Biochemist: The target is translation initiation factor 1A from Nanoarchaeales, and the starting design is a 79-residue minibinder.

Target sequence: MKLKIVTVKIGDERVELAIPEEDEVIGIVEQALGWAHYRVKCFDGVERICRVPRPRRWTKDKFRFNVAEGNYVLVKPWPNSKDKGDIIYKYDRKQVEALKKLGYLEEEF

Starting binder: QNKYYYQLKNFKRRLRSHGYIKEMDFDADFLAEVEQLIQLAQAAGDDEAGLREVKRRKRKLLRRYRKAILEYLQKQNQQ

Here is the predicted structure of the unmutated complex.
Amino acid sequence: MKLKIVTVKIGDERVELAIPEEDEVIGIVEQALGWAHYRVKCFDGVERICRVPRPRRWTKDKFRFNVAEGNYVLVKPWPNSKDKGDIIYKYDRKQVEALKKLGYLEEEF
Amino acid sequence: QNKYYYQLKNFKRRLRSHGYIKEMDFDADFLAEVEQLIQLAQAAGDDEAGLREVKRRKRKLLRRYRKAILEYLQKQNQQ
């Protein structure tokens, strides 16, 4: 429900990754700000202060949000604060390659 | 030239030179629209209204590309 997951074939490998919904944007982490807050340059041209949300106790979501500078992430901007958002997904190297083929790393600004 | 002109020229180059998926044929209408949008960006110069239109159409063009390439890559999974 929250993430739109697709599986695509890159070479001989199947790569599973989240792709953006209408209210989501991809970005690159520019700076760690402490305690799961990050400055993210998003591909819609907006620089955002983003947080990694704490998982709910009962959901047991196991996000590997070891986010660092240079990582590609999926951001959900806050509805009433265009310069803030939540990091909801982190891309690994092969997933970034898939994003490139899918056209999600083209600059829109 | 404005940044949209260069972004569109680079996009066209990648479509033709394998910066993306080589196996996918883009139809003539799509490629013609890419070329038309490059010309629109060149004509817009620094005109704000022209640049806004170029940006709007570029966004639509990328959405069409993403849909097409996703469908192609997902069909590859069926083989």

Where do they meet?

Structural biologist: Binder helix 3 lies across the target's strand at V6 to V8 and its helix at K101 and L102. Binder helices 1 and 3 also meet the target's acidic tail, G103 to F109. All structures and binding outcomes here come from a prediction model, not from measurement.

Biochemist: Should I worry that the binder edit L70V might wreck binding?

Structural biologist: Yes, binding is predicted to worsen greatly. L70, on helix 3, rests against target V6 and L102, and the mutant cannot be placed reliably. Valine may be too short for that hydrophobic patch, and it favors helices less. The starting design remains the incumbent, our best so far and the basis for each new mutant.

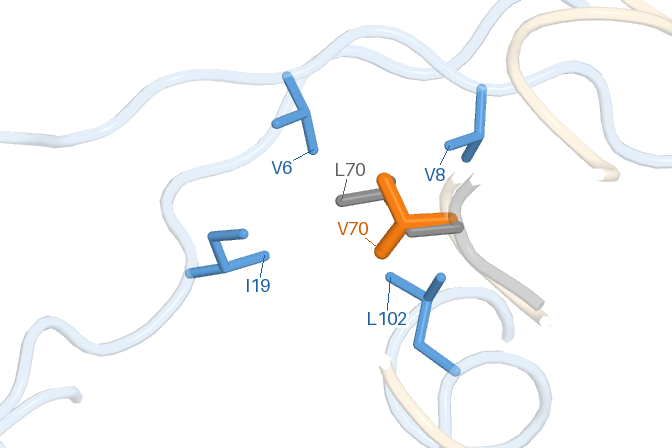
L70V overlaid on the incumbent's pose, with the old side chain gray, the new one orange and target V6, V8, I19 and L102 blue. Here and below, any dashes link polar atoms that lie close in one sampled model; a bond that most other predictions lack is treated as absent in the text.

Biochemist: How does L70W/Q74Y/N77L compare with the incumbent?

Structural biologist: It is predicted to bind far more weakly. Besides replacing L70, it changes helix 3 at Q74, which grazes target V6 and T7, and N77, which hydrogen-bonds to the T7 backbone. No dependable pose emerges. Tryptophan may crowd leucine's spot, but the three effects cannot be separated.

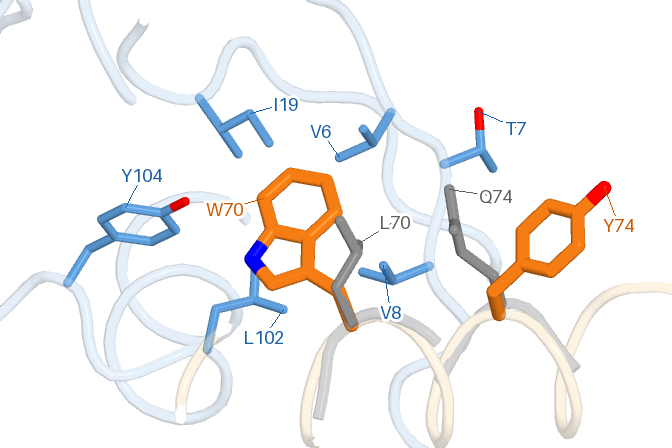
L70W/Q74Y overlaid on the incumbent's pose, near target V6, T7 and L102.

Biochemist: Does K58Y/R66V/N77W make the binder stick better?

Structural biologist: No, predicted binding is far worse. In the incumbent, these helix 3 residues hydrogen-bond to the target backbone at E107, G103 and T7, respectively. R66 also touches target Y104 and forms a salt bridge with E108. The mutant's placement is uncertain, but valine cannot supply arginine's polar bonds, which may contribute.

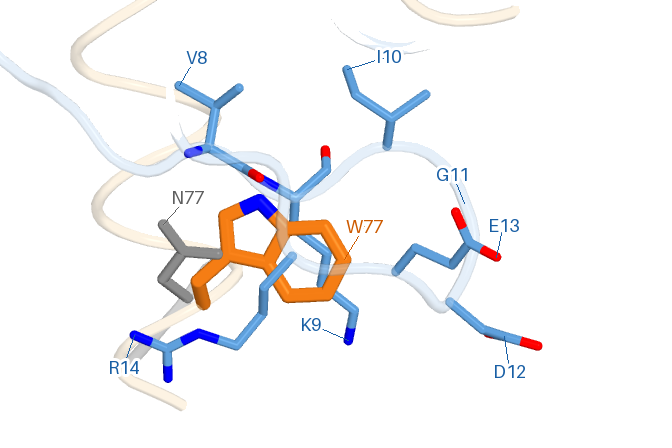
N77W overlaid on the incumbent's pose, near target V8, K9 and R14.

Biochemist: Is F11H/K58Y/R66L a threat to binding?

Structural biologist: Yes, a large loss is predicted, with no trustworthy pose. K58 and R66 are replaced again, along with F11 on helix 1, which lies against target E106. Removing two positive charges beside an acidic tail is a plausible cost.

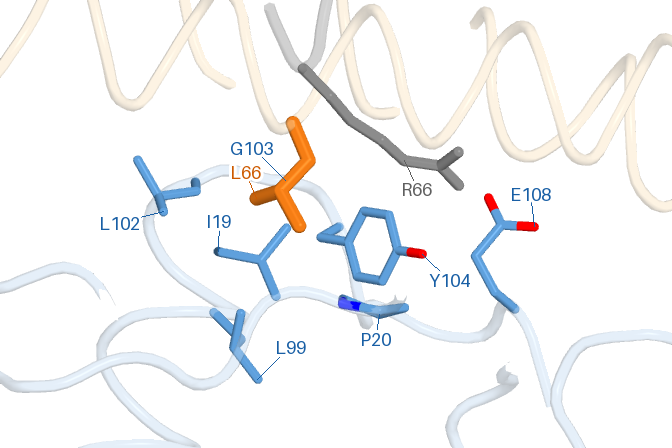
R66L with target G103, Y104 and E108.

Biochemist: Describe how M24I binds relative to the incumbent.

Structural biologist: It is modelled as weaker. M24 sits in a binder loop without lasting target contact, and the mutant has no reliable placement, so contacts do not explain this.

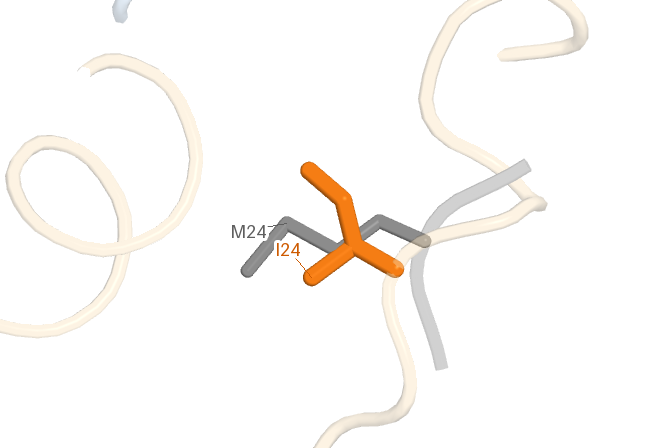
M24I overlaid on the incumbent's pose, with no target residue close enough to draw.

Biochemist: Does K3R improve binding?

Structural biologist: No, it is predicted to make binding worse. K3, on helix 1, leans on target F109, while the mutant's pose is unresolved. Arginine keeps the charge, so its different shape may be responsible.

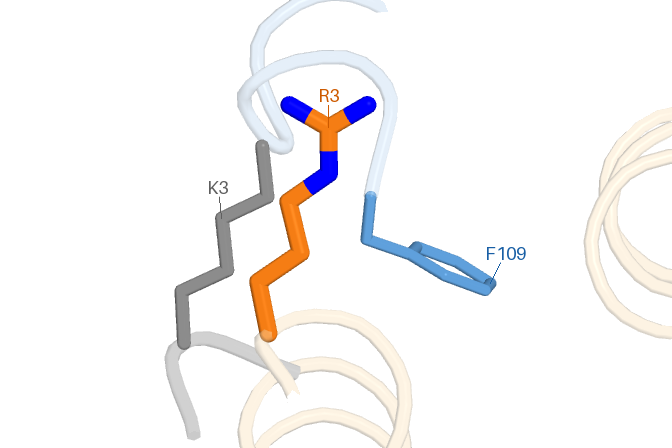
K3R with target F109.

Biochemist: Should I be concerned about L70K/Q74S/Q76F?

Structural biologist: Yes, computed binding falls sharply, and the mutant finds no convincing position. On helix 3, Q74 only brushes target V6 and T7, and Q76 brushes K9. I suspect the charge placed in L70's hydrophobic patch, although that edit is not isolated.

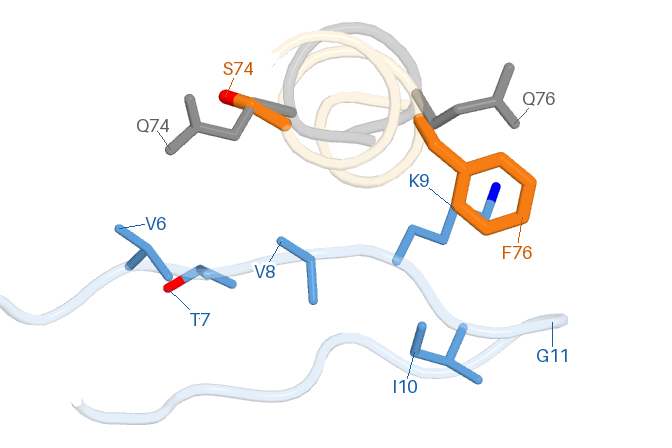
Q74S/Q76F overlaid on the incumbent's pose, near target V6, T7 and K9.

Biochemist: How does F11N/L62N/Y65W fare against the incumbent?

Structural biologist: It is expected to bind more weakly. Binder F11 and L62 both touch target E106, while Y65, on helix 3, hydrogen-bonds to the K101 backbone and covers L102 and G103. The new contacts are uncertain, but two small polar asparagines may give the tail less to rest on.

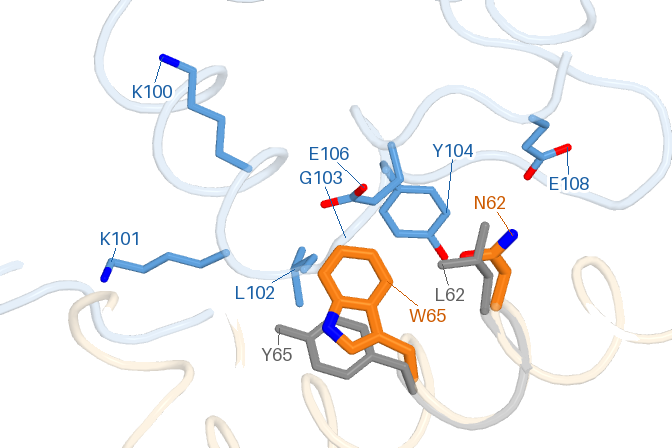
L62N/Y65W overlaid on the incumbent's pose, near target K101, G103 and E106.

Biochemist: Does K58W/Y65F/L73Y give a better grip?

Structural biologist: Yes, predicted binding improves, and this becomes the incumbent. On helix 3, W58 keeps the hydrogen bond to the target's E107 backbone and adds packing against F109. F65, lacking the hydroxyl, loses the K101 bond but still covers G103. Y73 reaches L102 as well as leucine's partner, V8.

Binder Y4, Q7 and L8 now pack around target F109 as K3 leaves it, and binder L70 loses touch with L102. Tryptophan offers both a hydrogen-bond donor and an aromatic face, which may suit this tail, but the gain belongs to the three edits together.

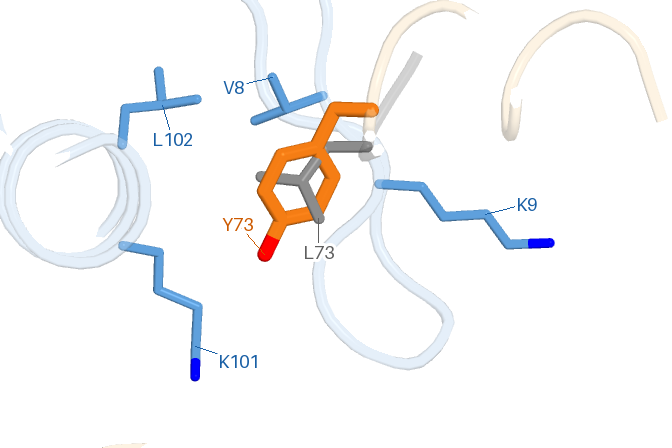
L73Y with target V8, K9, K101 and L102.

Biochemist: Might F11L/L62F/R66I wreck binding?

Structural biologist: Yes, it is predicted to be far worse, with no credible pose. In the incumbent, F11 touches target E106, L62 touches E106 and E108, and R66 hydrogen-bonds to the G103 and E106 backbones. Isoleucine's side chain cannot make those bonds, and the other edits may distort the fit around E106.

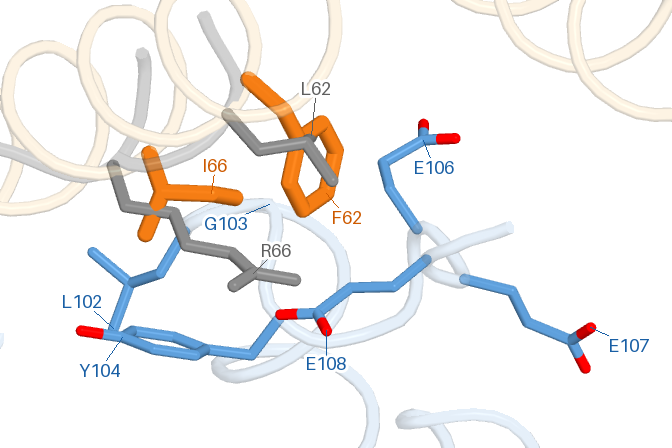
L62F/R66I overlaid on the incumbent's pose, near target G103, E106 and E108.

Biochemist: Compare G19P/W58M/L62M with the incumbent.

Structural biologist: Its modelled binding is much weaker, and its placement unclear. Methionine lacks the ring and donor that W58 offers target F109 and E107, and may replace L62 poorly against E106 and E108. G19 has no regular target contact, though proline could strain its loop.

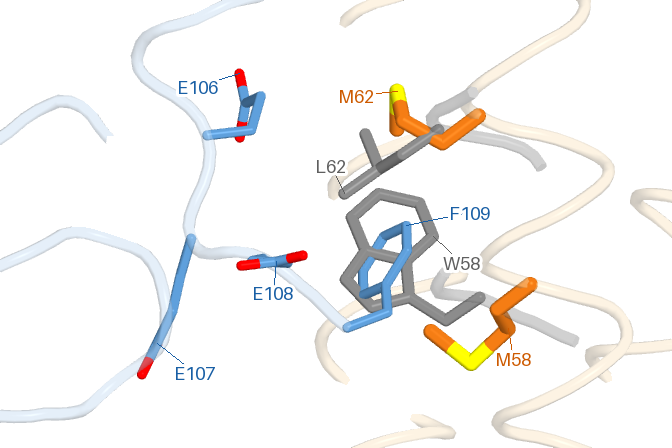
W58M/L62M with target E106, E107, E108 and F109.

Biochemist: Does Y20D help the binder stick?

Structural biologist: No, predicted binding worsens. Y20 reaches from a binder loop to target K101 and G103, whereas aspartate makes no persistent contact. Losing the ring's packing probably costs something in this design.

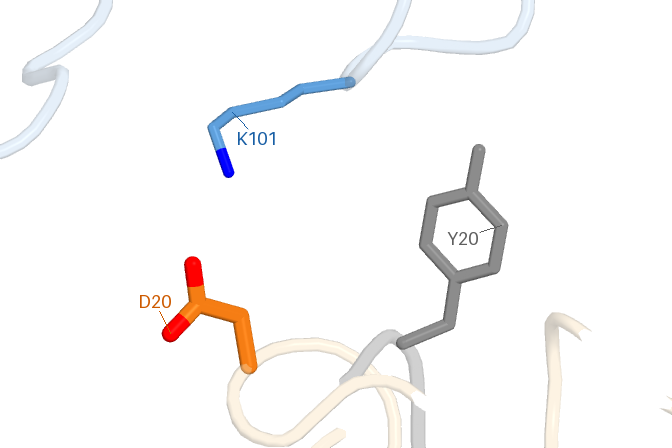
Y20D near target K101, with the old binder overlaid on the new pose.

Biochemist: Should I worry about Q7E/R66Y/I69M?

Structural biologist: Yes, binding is expected to drop steeply, and the mutant's pose is in doubt. In the incumbent, Q7 on helix 1 lies against target F109, and I69 on helix 3 against L102. Adding a negative charge at position 7 while removing R66, with its bonds to the G103 and E106 backbones, may make the binder a poorer match for the acidic tail. No single edit can be blamed.

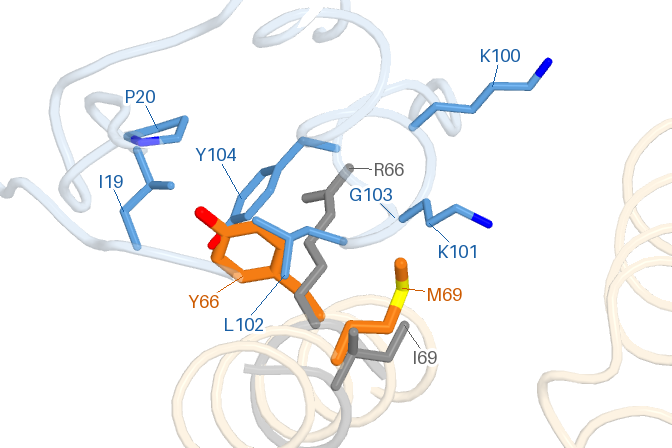
R66Y/I69M overlaid on the incumbent's pose, near target L102, G103 and Y104.

Biochemist: Describe how N77L binds compared with the incumbent.

Structural biologist: It is predicted to bind far more tightly, and it becomes the incumbent. N77, near the end of helix 3, hydrogen-bonds to target R14 and the T7 backbone. Leucine instead nestles against target T7, V8, K9 and R14. Binder Y73 gains a backbone-to-backbone hydrogen bond with target K9 and contact with I10, and binder Q76 settles against that same K9.

Lysine and arginine have long hydrocarbon stems, so this patch may be greasier than its charges suggest. The earlier loss with L70W/Q74Y/N77L may therefore reflect the companion edits or the different background.

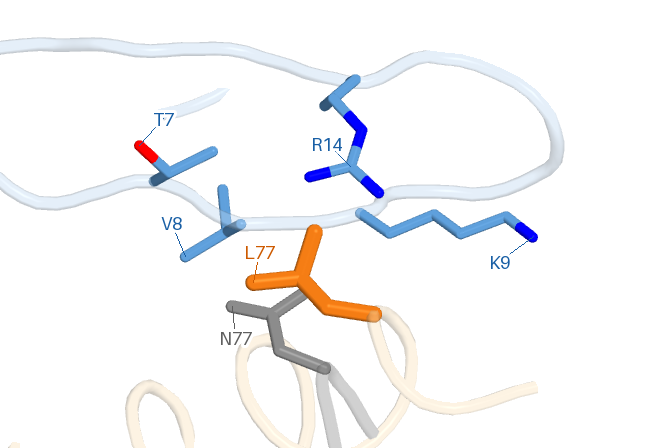
N77L with target T7, V8, K9 and R14.

Biochemist: Does Y20D/I21F/I69A make the binder hold on better?

Structural biologist: Yes, computed binding improves, and all three edits enter the incumbent. In the binder loop, Y20 had packed against target K101, G103 and E106 and hydrogen-bonded to E106, while D20 only skims K101. Binder H18 now takes up target K101, packing against it and making hydrogen bonds that involve both backbones. Position 21 has no lasting target contact before or after, and A69 still touches L102, as isoleucine did. Binder L8 lets go of target F109, and Y73 of L102.

Y20D alone was harmful in an earlier design, so context matters. Smaller side chains at 20 and 69 may let the loop settle with H18 against the target, but the edits' separate shares are unknown.

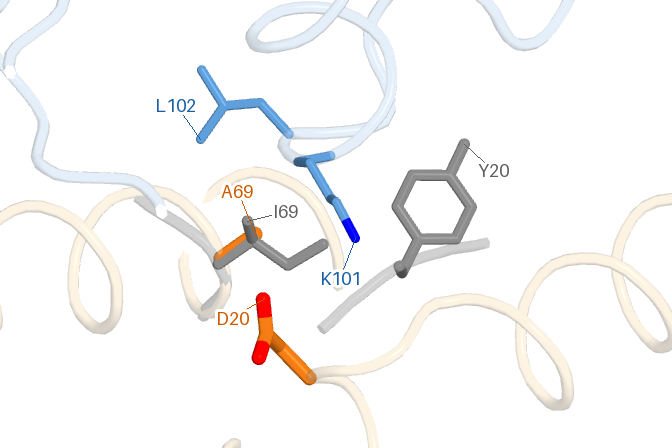
Y20D/I69A near target K101 and L102, with the old binder overlaid on the new pose.

Biochemist: Could V34A/K55R/K60R spoil binding?

Structural biologist: No, it is predicted to leave binding about where it was, so the incumbent stays. On helix 3, R55 keeps lysine's packing against target F109 and adds a hydrogen bond to its backbone. Binder R59 gains packing against E108, while R66 loses its bond to the E106 backbone, so the changes may cancel. Positions 34, on helix 2, and 60, on helix 3, make no sustained target contact in either design.

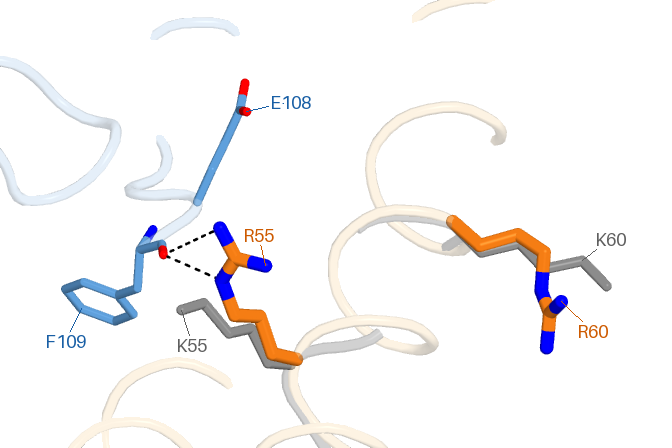
K55R/K60R with target E108 and F109.

Biochemist: How does Q7R compare with the incumbent?

Structural biologist: Its modelled binding is about the same, and the edit is not kept. Q7 hydrogen-bonds to target E106, whereas arginine forms a salt bridge with E107. Both rest against F109, which binder L8 now touches again. Trading one polar contact for another on a probably exposed tail may bring little net gain.

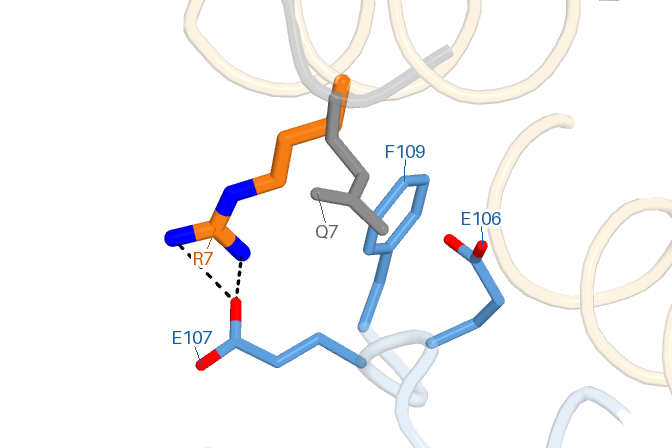
Q7R with target E106, E107 and F109.

Biochemist: Does Y4N/F65W/L77R strengthen binding?

Structural biologist: No, it is predicted to make binding far worse. R77 hydrogen-bonds to the target's T7 backbone and still meets T7 and R14, but it gives up leucine's packing against V8 and K9 and puts a positive charge beside target R14. N4, on helix 1, still touches F109. W65 covers G103 but loses phenylalanine's contact with L102.

Binder Q76 leaves target K9, and H18 loses a bond to K101. New contacts from binder Q7, L8 and V54 to the tail apparently do not compensate. Lost packing and charge repulsion at position 77 are plausible causes, though that edit is not isolated.

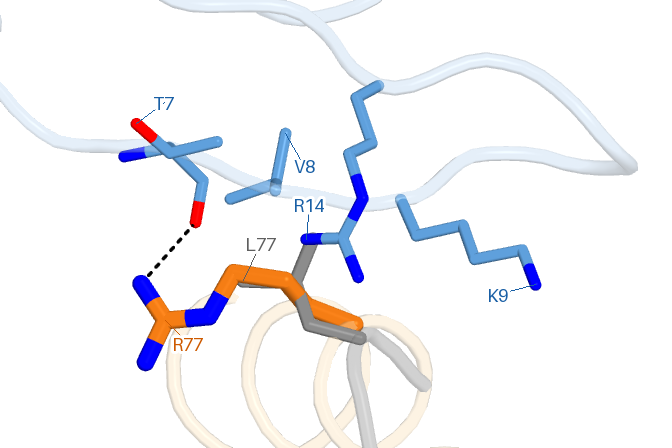
L77R with target T7, V8, K9 and R14.

Biochemist: Is H18Y/R66I/Q76E cause for concern?

Structural biologist: Yes, binding is predicted to worsen. In the loop, tyrosine keeps none of H18's hold on target K101. I66 still lies against G103 and Y104, but lacks arginine's hydrogen bonds to the G103 and E106 backbones and its salt bridge with E108. E76 touches target K9 as glutamine did. Binder Q7 gains a bond to the E107 backbone, and L70 slips off target V6. The lost polar bonds at 18 and 66 seem the likeliest cost.

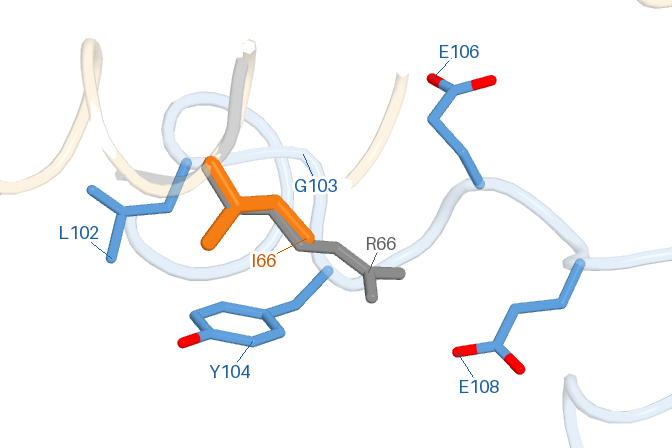
R66I with target G103, Y104, E106 and E108.

Biochemist: Which design comes out best overall?

Structural biologist: The one carrying Y20D/I21F/K58W/Y65F/I69A/L73Y/N77L. It is predicted to bind far better than the start, and its interface is modelled with confidence.

Final binder: QNKYYYQLKNFKRRLRSHGDFKEMDFDADFLAEVEQLIQLAQAAGDDEAGLREVKRRWRKLLRRFRKAALEYYQKQLQQ

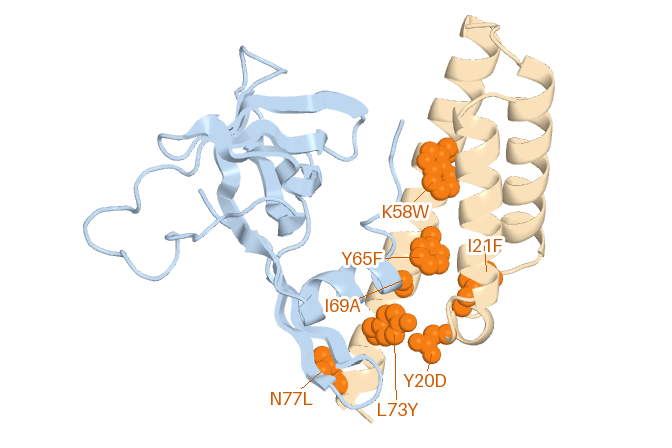
The whole final complex, with the target pale blue, the binder pale orange and the side chains that differ from the start as orange spheres.

Biochemist: So what does this target want from a binder?

Structural biologist: The predictions favor hydrophobic packing from the end of helix 3 onto the target's strand. The clearest case is leucine at binder position 77, against target T7, V8, K9 and R14. Beside it, binder Y73 covers target V8, I10 and K101, and L70 fits against V6 and L102, where even valine fares badly. Binder F65 and a small A69 lie over target L102, and H18 holds K101, although those arrangements arose from grouped edits.

Along the acidic tail, they favor hydrogen-bond donors and positive charge backed by nonpolar surfaces. Binder R66 bonds to the tail's backbone and E108, and binder R14 pairs with E106, which rests on binder F11 and L62. Binder W58 bonds to the E107 backbone and joins Y4, Q7 and K55 around target F109.

The predictions argue against replacing L70, R66, F11 or L62, since every mutant that did so lost ground, though only L70 was changed alone. Tryptophan at 65, an acid at 7 and a positive charge at 77 also appear only in losing mutants. Extra arginines near the tail bring no clear predicted benefit, whereas the largest gain comes from a leucine that fits the strand.